The target is a DUF7660 domain-containing protein from bacteria.

Target sequence: MNDLDLYSSETSAVKSRHDFIEFLNNLLTDYQKTGKNWENQNLRDFLEALASYAADVDGYYQNLAKAGGEEIDADTASWRVFADMLRSATVYE

Starting nanobody (VHH), numbered sequentially along the chain: DVQLQASGGGSVQAGGSLRLSCVASQNIDDGWNMGWYRQVPGSQRERVALIYRSFKLYAGSVEGRFTISRDNAKNSIYLQMNNLKPEDSAVYYCRAGYGKKYWGQGTQVTVSS

The predicted pose of the binder on its target:
Amino acid sequence: MNDLDLYSSETSAVKSRHDFIEFLNNLLTDYQKTGKNWENQNLRDFLEALASYAADVDGYYQNLAKAGGEEIDADTASWRVFADMLRSATVYE
Amino acid sequence: DVQLQASGGGSVQAGGSLRLSCVASQNIDDGWNMGWYRQVPGSQRERVALIYRSFKLYAGSVEGRFTISRDNAKNSIYLQMNNLKPEDSAVYYCRAGYGKKYWGQGTQVTVSS
Repeated sequence: MNDLDLYSSETSAVKSRHDFIEFLNNLLTDYQKTGKNWENQNLRDFLEALASYAADVDGYYQNLAKAGGEEIDADTASWRVFADMLRSATVYE
Repeated sequence: DVQLQASGGGSVQAGGSLRLSCVASQNIDDGWNMGWYRQVPGSQRERVALIYRSFKLYAGSVEGRFTISRDNAKNSIYLQMNNLKPEDSAVYYCRAGYGKKYWGQGTQVTVSS
């Protein structure tokens, strides 16, 4: 049986509070099932990674735009930007 | 323990392309934290690319040029390296994280100007 892995949903689809709540629930499920595979497995490491990535994420959006992708302003709060930061904090080093 | 076999390295002129492959000795799935690292002599090993679930991360120096992918049916990950530069020359290692961290033996990439 191949359950859809909702954590694998593109963060580019996270546009509303409802989408963000669903994203958070999927992130929690991923932690519960396979959190041992995260680089940042405890609260301290996760928060450190989150802060570090938040400081660096504008570089990612600039590179995405240069590669012909979506243009995203890291300084404009949005549900997609918050989801990107949280997802990256699971494995960002 | 998981064994990882990396291949696909070689010599190429600047601007060229290479594709690295890494095969795991057991079944992998999207929950495996898989990645490519590289090392030049005298330097620390650095992360080049990582895939976890559908999420991919790249070092800034390779973003837009390198693409990591996963084929779970073949127990493999790949690194497509385009527009190669001399500074990309290194030994490339594949790495798997599933509770423990497992490293493959390296494959040499040499990019000449």

All structures and outcomes here are computed predictions, and none has been tested by experiment.

## Mutant 1: G99Y

The binder's G99, in CDR3, hydrogen bonds through its backbone to the target's N37. Predicted affinity for the G99Y variant goes down relative to the baseline, the best design so far, which here is the starting nanobody. The mutant cannot be placed reliably on the target. A backbone held this close to N37 may leave little room for an aromatic ring.

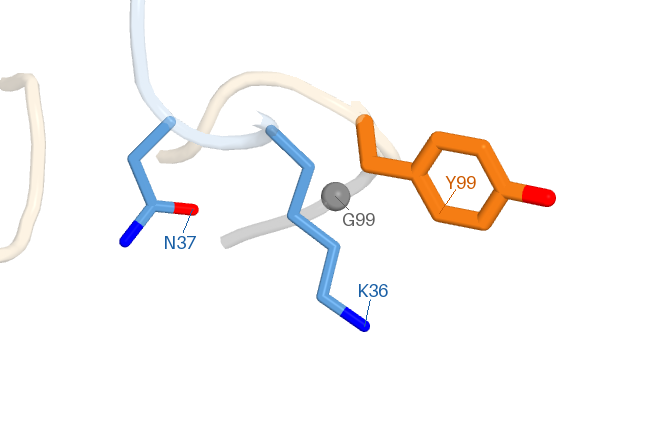
G99Y beside target K36 and N37, with the old side chain gray, the new one orange and the target's residues blue. In every panel, a dashed line is a polar contact in that particular model; a bond that most other predictions lack is treated as absent in the text.

## Mutant 2: R53Q+G97Y+Y98E

In CDR2, R53 forms a salt bridge with target D30 and a hydrogen bond with T34. In CDR3, G97 grazes target N37, and Y98 rests against K36 and N37. Following R53Q+G97Y+Y98E, the target is predicted to be bound about as well as by the baseline, which stays in place.

Q53 hydrogen bonds to target D30, Y97 lies against N37 and E39, and E98 pairs with K36 while hydrogen bonding to N37. Elsewhere, target E39 loses its bonds to binder N33 and K101 but gains one to R47. Gains and losses may be cancelling.

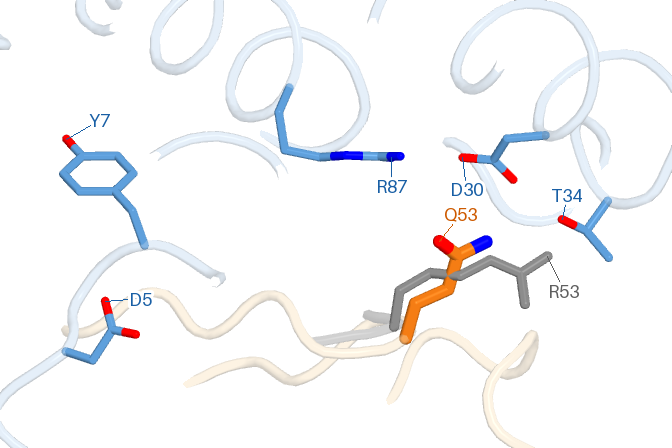
R53Q near target D30, T34 and R87.

## Mutant 3: N33K+R53M+G99P

N33, in CDR1, hydrogen bonds to target E39 and the backbone of N37. R53 holds target D30 and T34, and G99 bonds to N37. With N33K+R53M+G99P on the binder, predicted affinity falls far below the baseline. No dependable binding arrangement emerges. Methionine cannot form a salt bridge, lysine is longer than asparagine and proline constrains the backbone, so any of the edits could contribute.

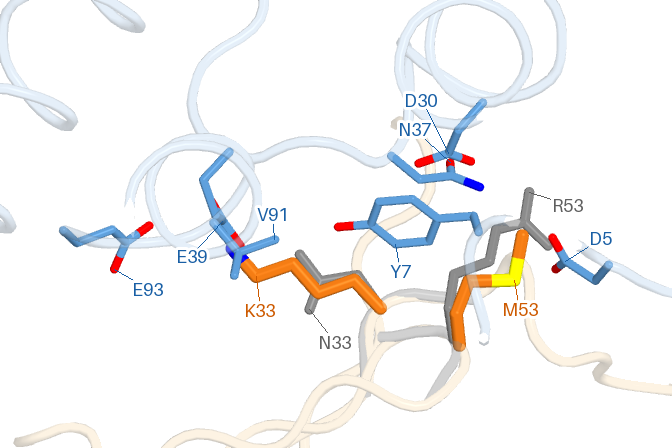
N33K and R53M near target D30, N37 and E39, with the mutant laid onto the earlier design's pose.

## Mutant 4: R53Q

This edit alone replaces the CDR2 arginine that engages target D30 and T34. The predicted affinity conferred by R53Q trails that of the baseline. The mutant's position on the target is uncertain. Glutamine is shorter and neutral, so the lost charge pairing with D30 is a likely cause. The companion edits in mutant 2 appear to have compensated for it.

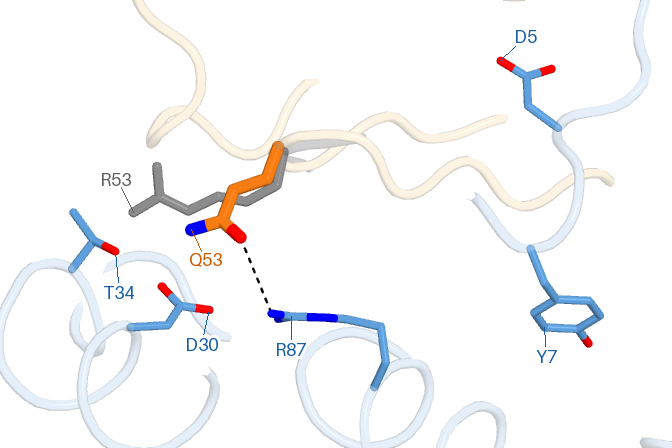
R53Q near target D30, T34 and R87.

## Mutant 5: Y52G+Y98L+G99F

Y52, in CDR2, hydrogen bonds to target D30, T34 and W38, and nestles against D30, W38 and V91. Y98 leans on target K36 and N37, and G99 bonds to N37. Y52G+Y98L+G99F greatly weakens predicted binding to the target. The model settles on no convincing complex. Removing such a well-connected tyrosine is a plausible cause, but the edits cannot be separated, and one again puts a ring at position 99.

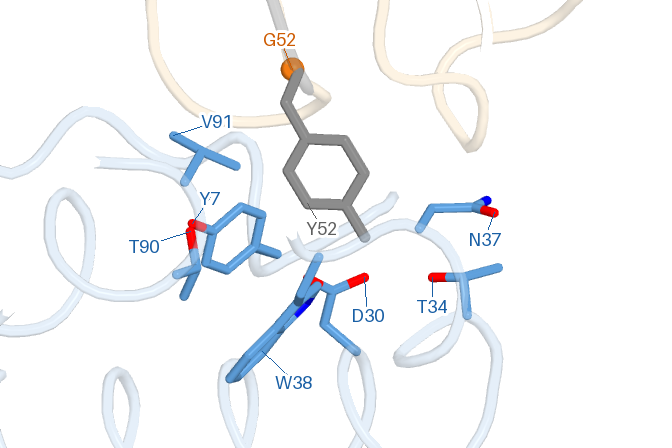
Y52G near target D30, T34, W38 and V91, with the mutant laid onto the earlier design's pose.

## Mutant 6: W32S

Despite its size, W32 in CDR1 only brushes target N37. What W32S does to predicted binding is essentially nothing, and the edit is not kept. S32 is just as peripheral, and nearby contacts shift: binder Y98 leaves target K36 and N37, for example, while binder K56 meets target D5. The tryptophan probably adds little to the interface.

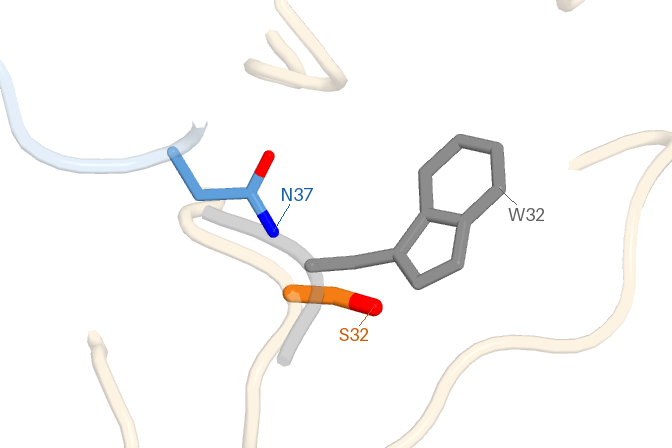
W32S near target N37.

## Mutant 7: F55V

F55, in CDR2, sits against R87, S88 and V91 on a target helix. Predicted affinity for the F55V variant goes up, and it becomes the baseline.

Valine reaches the same residues with less bulk. Binder N33, L50 and R53 now also press against target N37, E39 and D30, respectively, although binder K101 loses its salt bridge to E39. A compact hydrophobic side chain may let the neighboring residues seat more closely.

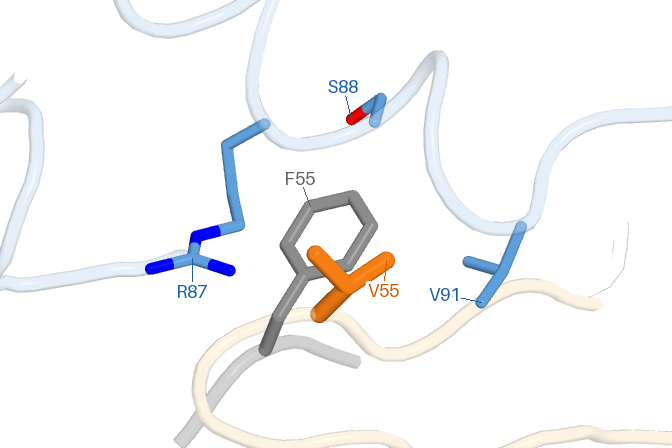
F55V against target R87, S88 and V91.

## Mutant 8: N33Y+R53H+Y58I

N33 engages target N37 and E39. R53 binds target D30 and T34, near the like-charged R87, and Y58 in CDR2 touches target L6. Following N33Y+R53H+Y58I, the target is predicted to be bound far worse than by the baseline. No trustworthy pose is found. Histidine lacks arginine's reach and dependable charge, and tyrosine may crowd position 33, though the share of each edit is unknown.

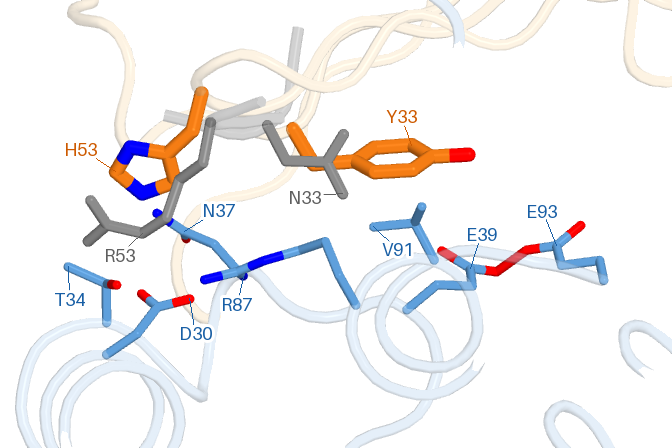
N33Y and R53H near target D30, T34, N37 and E39.

## Mutant 9: G97K

G97, in CDR3, has only a glancing contact with target N37. With G97K on the binder, predicted affinity increases over the baseline, and the edit is carried forward alongside F55V.

The lysine lies along target N37, hydrogen bonds to the backbone of W38 and forms a salt bridge with E39. A long, positive side chain seems to suit this acidic loop, adding contacts where glycine offered almost none.

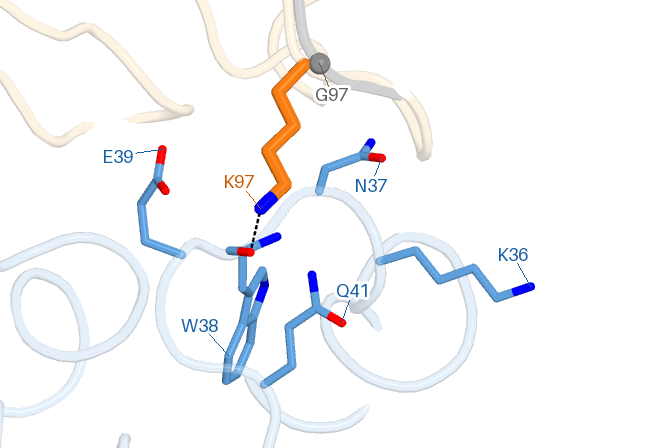
G97K beside target N37, W38 and E39.

## Mutant 10: G99S

The binder's G99 still makes its backbone hydrogen bond to target N37. The predicted affinity conferred by G99S roughly equals that of the baseline, so glycine stays. Serine preserves the bond and adds no new contact. A small side chain apparently fits here without contributing much.

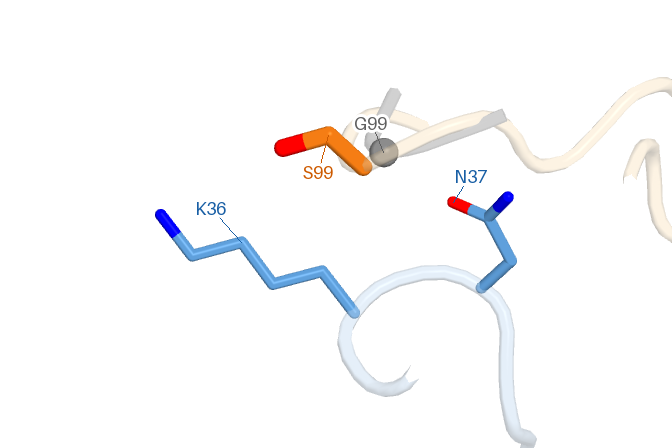
G99S beside target K36 and N37.

## Mutant 11: S54D

S54, in CDR2, touches target E10 and hydrogen bonds to it. S54D leaves predicted binding to the target about unchanged and is not adopted.

Aspartate forms a salt bridge with target R87 and hydrogen bonds to S9 and the backbone of E10. These contacts bring no net gain, perhaps because the new negative charge sits near the acidic E10 and must also shed bound water.

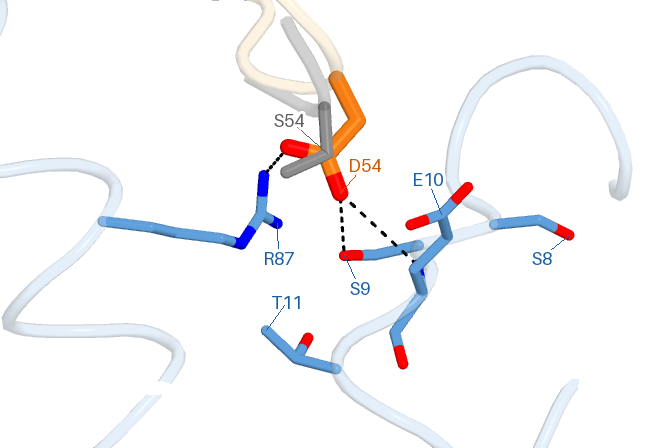
S54D among target S9, E10 and R87.

## Mutant 12: L57K

L57, in CDR2, makes hydrophobic contact with target V91 and Y92. What L57K does to predicted binding is reduce it sharply.

Lysine hydrogen bonds to target Y53 and S88 and still touches Y92, but it gives up V91. The new bonds probably cannot repay the cost of losing that contact and placing a charge on a largely nonpolar patch.

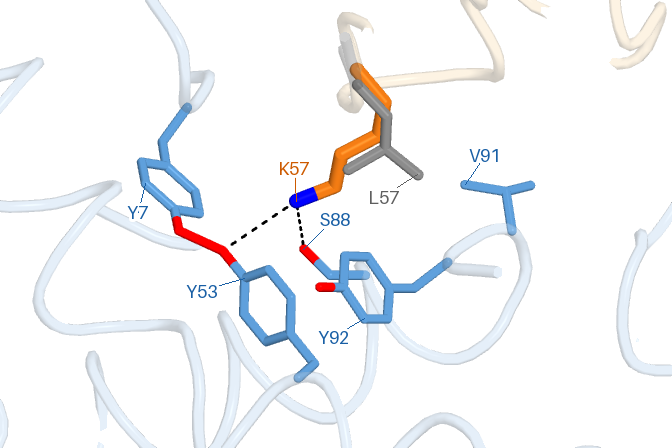
L57K among target Y53, S88, V91 and Y92.

## Mutant 13: N33E+S54H+K97S

Binder N33 and K97 both engage target N37 and E39, K97 also bonds to the W38 backbone, and S54 bonds to E10. Predicted affinity for the N33E+S54H+K97S variant goes down steeply. How the mutant would dock is unclear. Together, the edits remove a positive charge near target E39 and introduce a negative one, which could repel it. The histidine's part cannot be isolated.

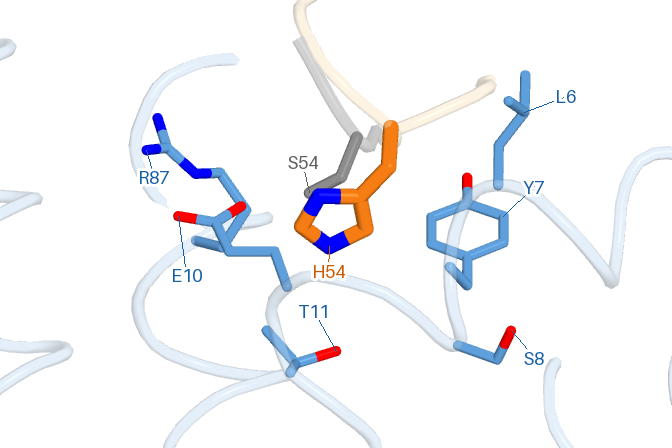
S54H near target S8, E10, T11 and R87.

## Mutant 14: Y52N

Y52 bonds to target D30, T34 and W38 while also contacting V91. Following Y52N, the target is predicted to be bound much worse than by the baseline. The model cannot position this mutant with any certainty. Asparagine can hydrogen bond, but it probably lacks the reach to serve the same partners and the broad surface to cover W38 and V91.

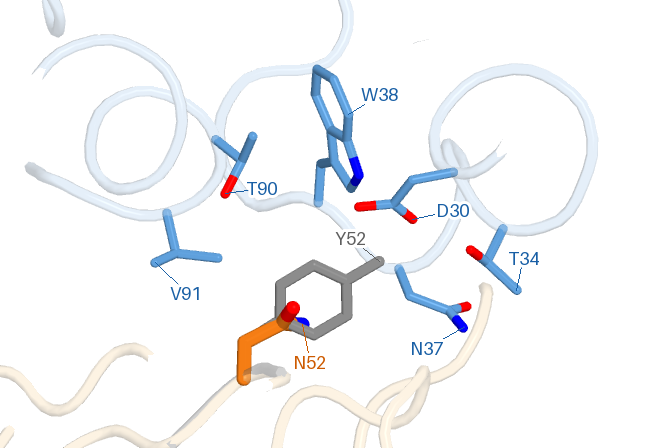
Y52N near target D30, T34, W38 and V91, with the mutant laid onto the earlier design's pose.

## Mutant 15: G99R

This edit returns to the CDR3 glycine whose backbone bonds to target N37. With G99R on the binder, predicted affinity decreases relative to the baseline.

The backbone bond survives, so the contacts do not explain the loss. Repulsion from the target's nearby K33 and K36 is possible, but neutral tyrosine also lowers predicted affinity here while serine is tolerated, which makes size the simpler inference.

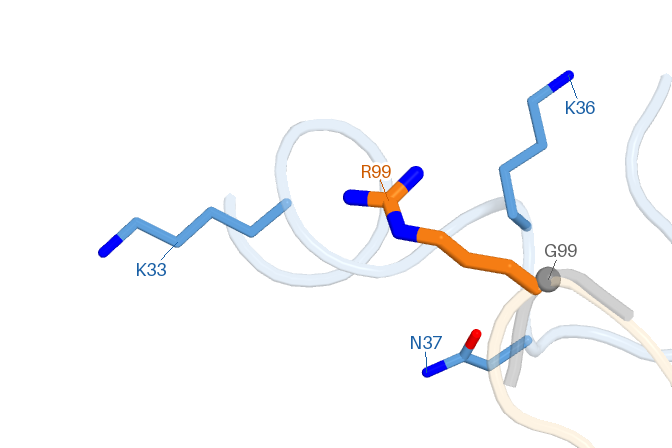
G99R near target K33, K36 and N37.

## Mutant 16: L50G+Y52D+R53P

In CDR2, L50 lies against target E39 and V91, Y52 spans D30, T34, W38 and V91, and R53 binds D30 and T34. The predicted affinity conferred by L50G+Y52D+R53P trails that of the baseline by a wide margin. No credible complex is obtained. The edits strip away hydrophobic surface, remove a salt bridge and bring a negative charge toward target D30, any of which could matter.

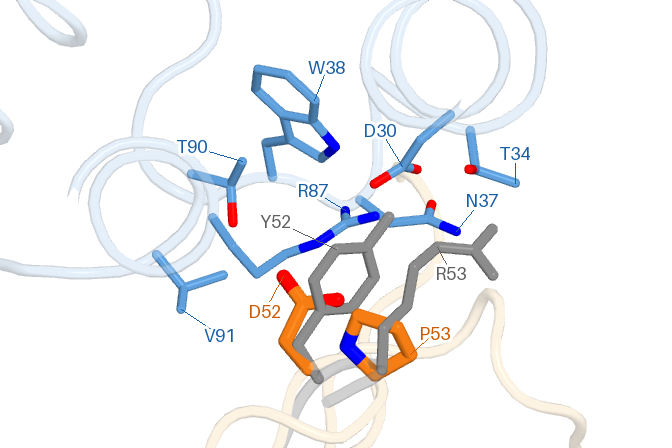
Y52D and R53P near target D30, T34, W38 and V91, with the mutant laid onto the earlier design's pose.

## Mutant 17: N33S

The binder's N33 sits against target N37 and hydrogen bonds both to its backbone and to E39. N33S greatly weakens predicted binding to the target.

Serine keeps the bond to E39 but loses N37, and binder K97 also stops resting on N37. Asparagine seems to have the length and polar groups needed to bridge both target residues. This may also help explain the earlier combinations that replaced it.

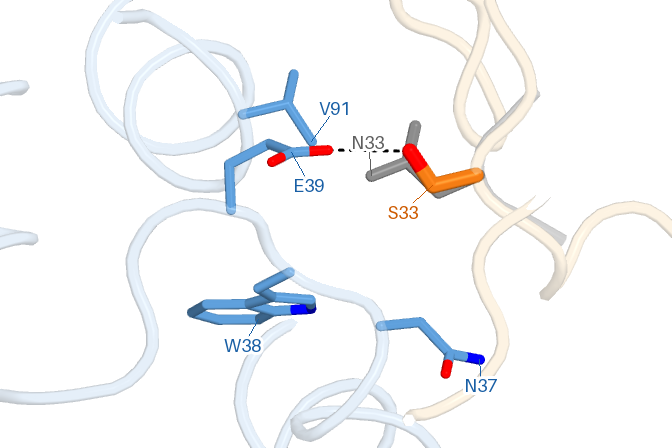
N33S near target N37, W38 and E39.

## Mutant 18: G31S+K56L+Y98E

G31, in CDR1, makes a backbone hydrogen bond to target N37. K56, in CDR2, skims target D5 and L6, and Y98 rests on N37. What G31S+K56L+Y98E does to predicted binding is improve it, and all three edits are kept.

S31 retains the backbone bond and adds contact with target T34, while L56 only grazes L6. E98 forms a salt bridge with target K36 and a hydrogen bond with N37, as in mutant 2. That charge pairing is an appealing explanation, but none of these edits was tried alone.

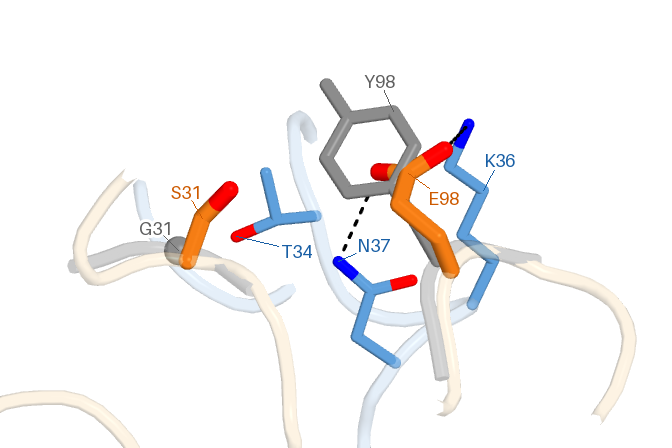
G31S and Y98E beside target T34, K36 and N37.

## What the target wants from a binder

The best design overall is mutant 18, which carries G31S+F55V+K56L+G97K+Y98E. Its interface is modelled with confidence, and it is predicted to bind far better than the starting nanobody.

Final sequence: DVQLQASGGGSVQAGGSLRLSCVASQNIDDSWNMGWYRQVPGSQRERVALIYRSVLLYAGSVEGRFTISRDNAKNSIYLQMNNLKPEDSAVYYCRAKEGKKYWGQGTQVTVSS

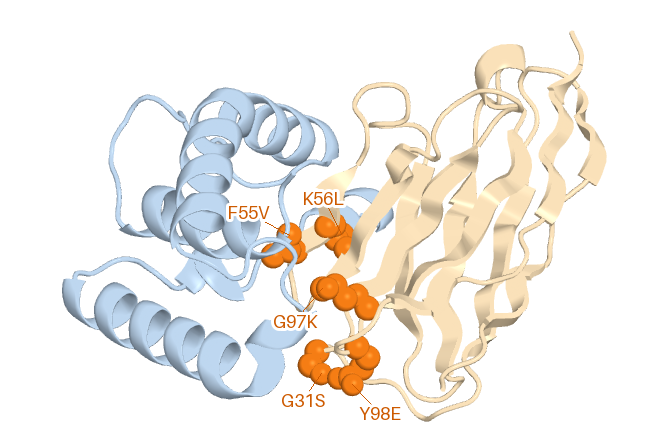
The final complex, with the target pale blue, the binder pale orange and the side chains that differ from the start as orange spheres.

The predictions favor a binder whose CDR2 combines polar anchors with hydrophobic cover. Position 52 calls for tyrosine, reaching target D30, T34, W38 and V91, and position 53 for arginine, paired with D30. Around target V91, the preference is for a compact valine at 55 and a nonpolar leucine at 57. L50 also covers this patch, though it was never changed alone.

At target N37 and E39, the predictions favor asparagine at binder position 33, lysine at 97, and glycine or serine at 99. Binder R95 pairs with E39 in both the starting and final designs, whereas K97 retains only its N37 contact in the final model. Serine at 31 and glutamate at 98, facing target K36, belong to the best design but are supported only in combination, as is leucine at 56. Positions 32 and 54 each tolerate the single substitution tried.

The changes to avoid, on these predictions, are shrinking binder N33 or Y52, neutralizing R53, putting a charge at 57 and adding bulk at 99.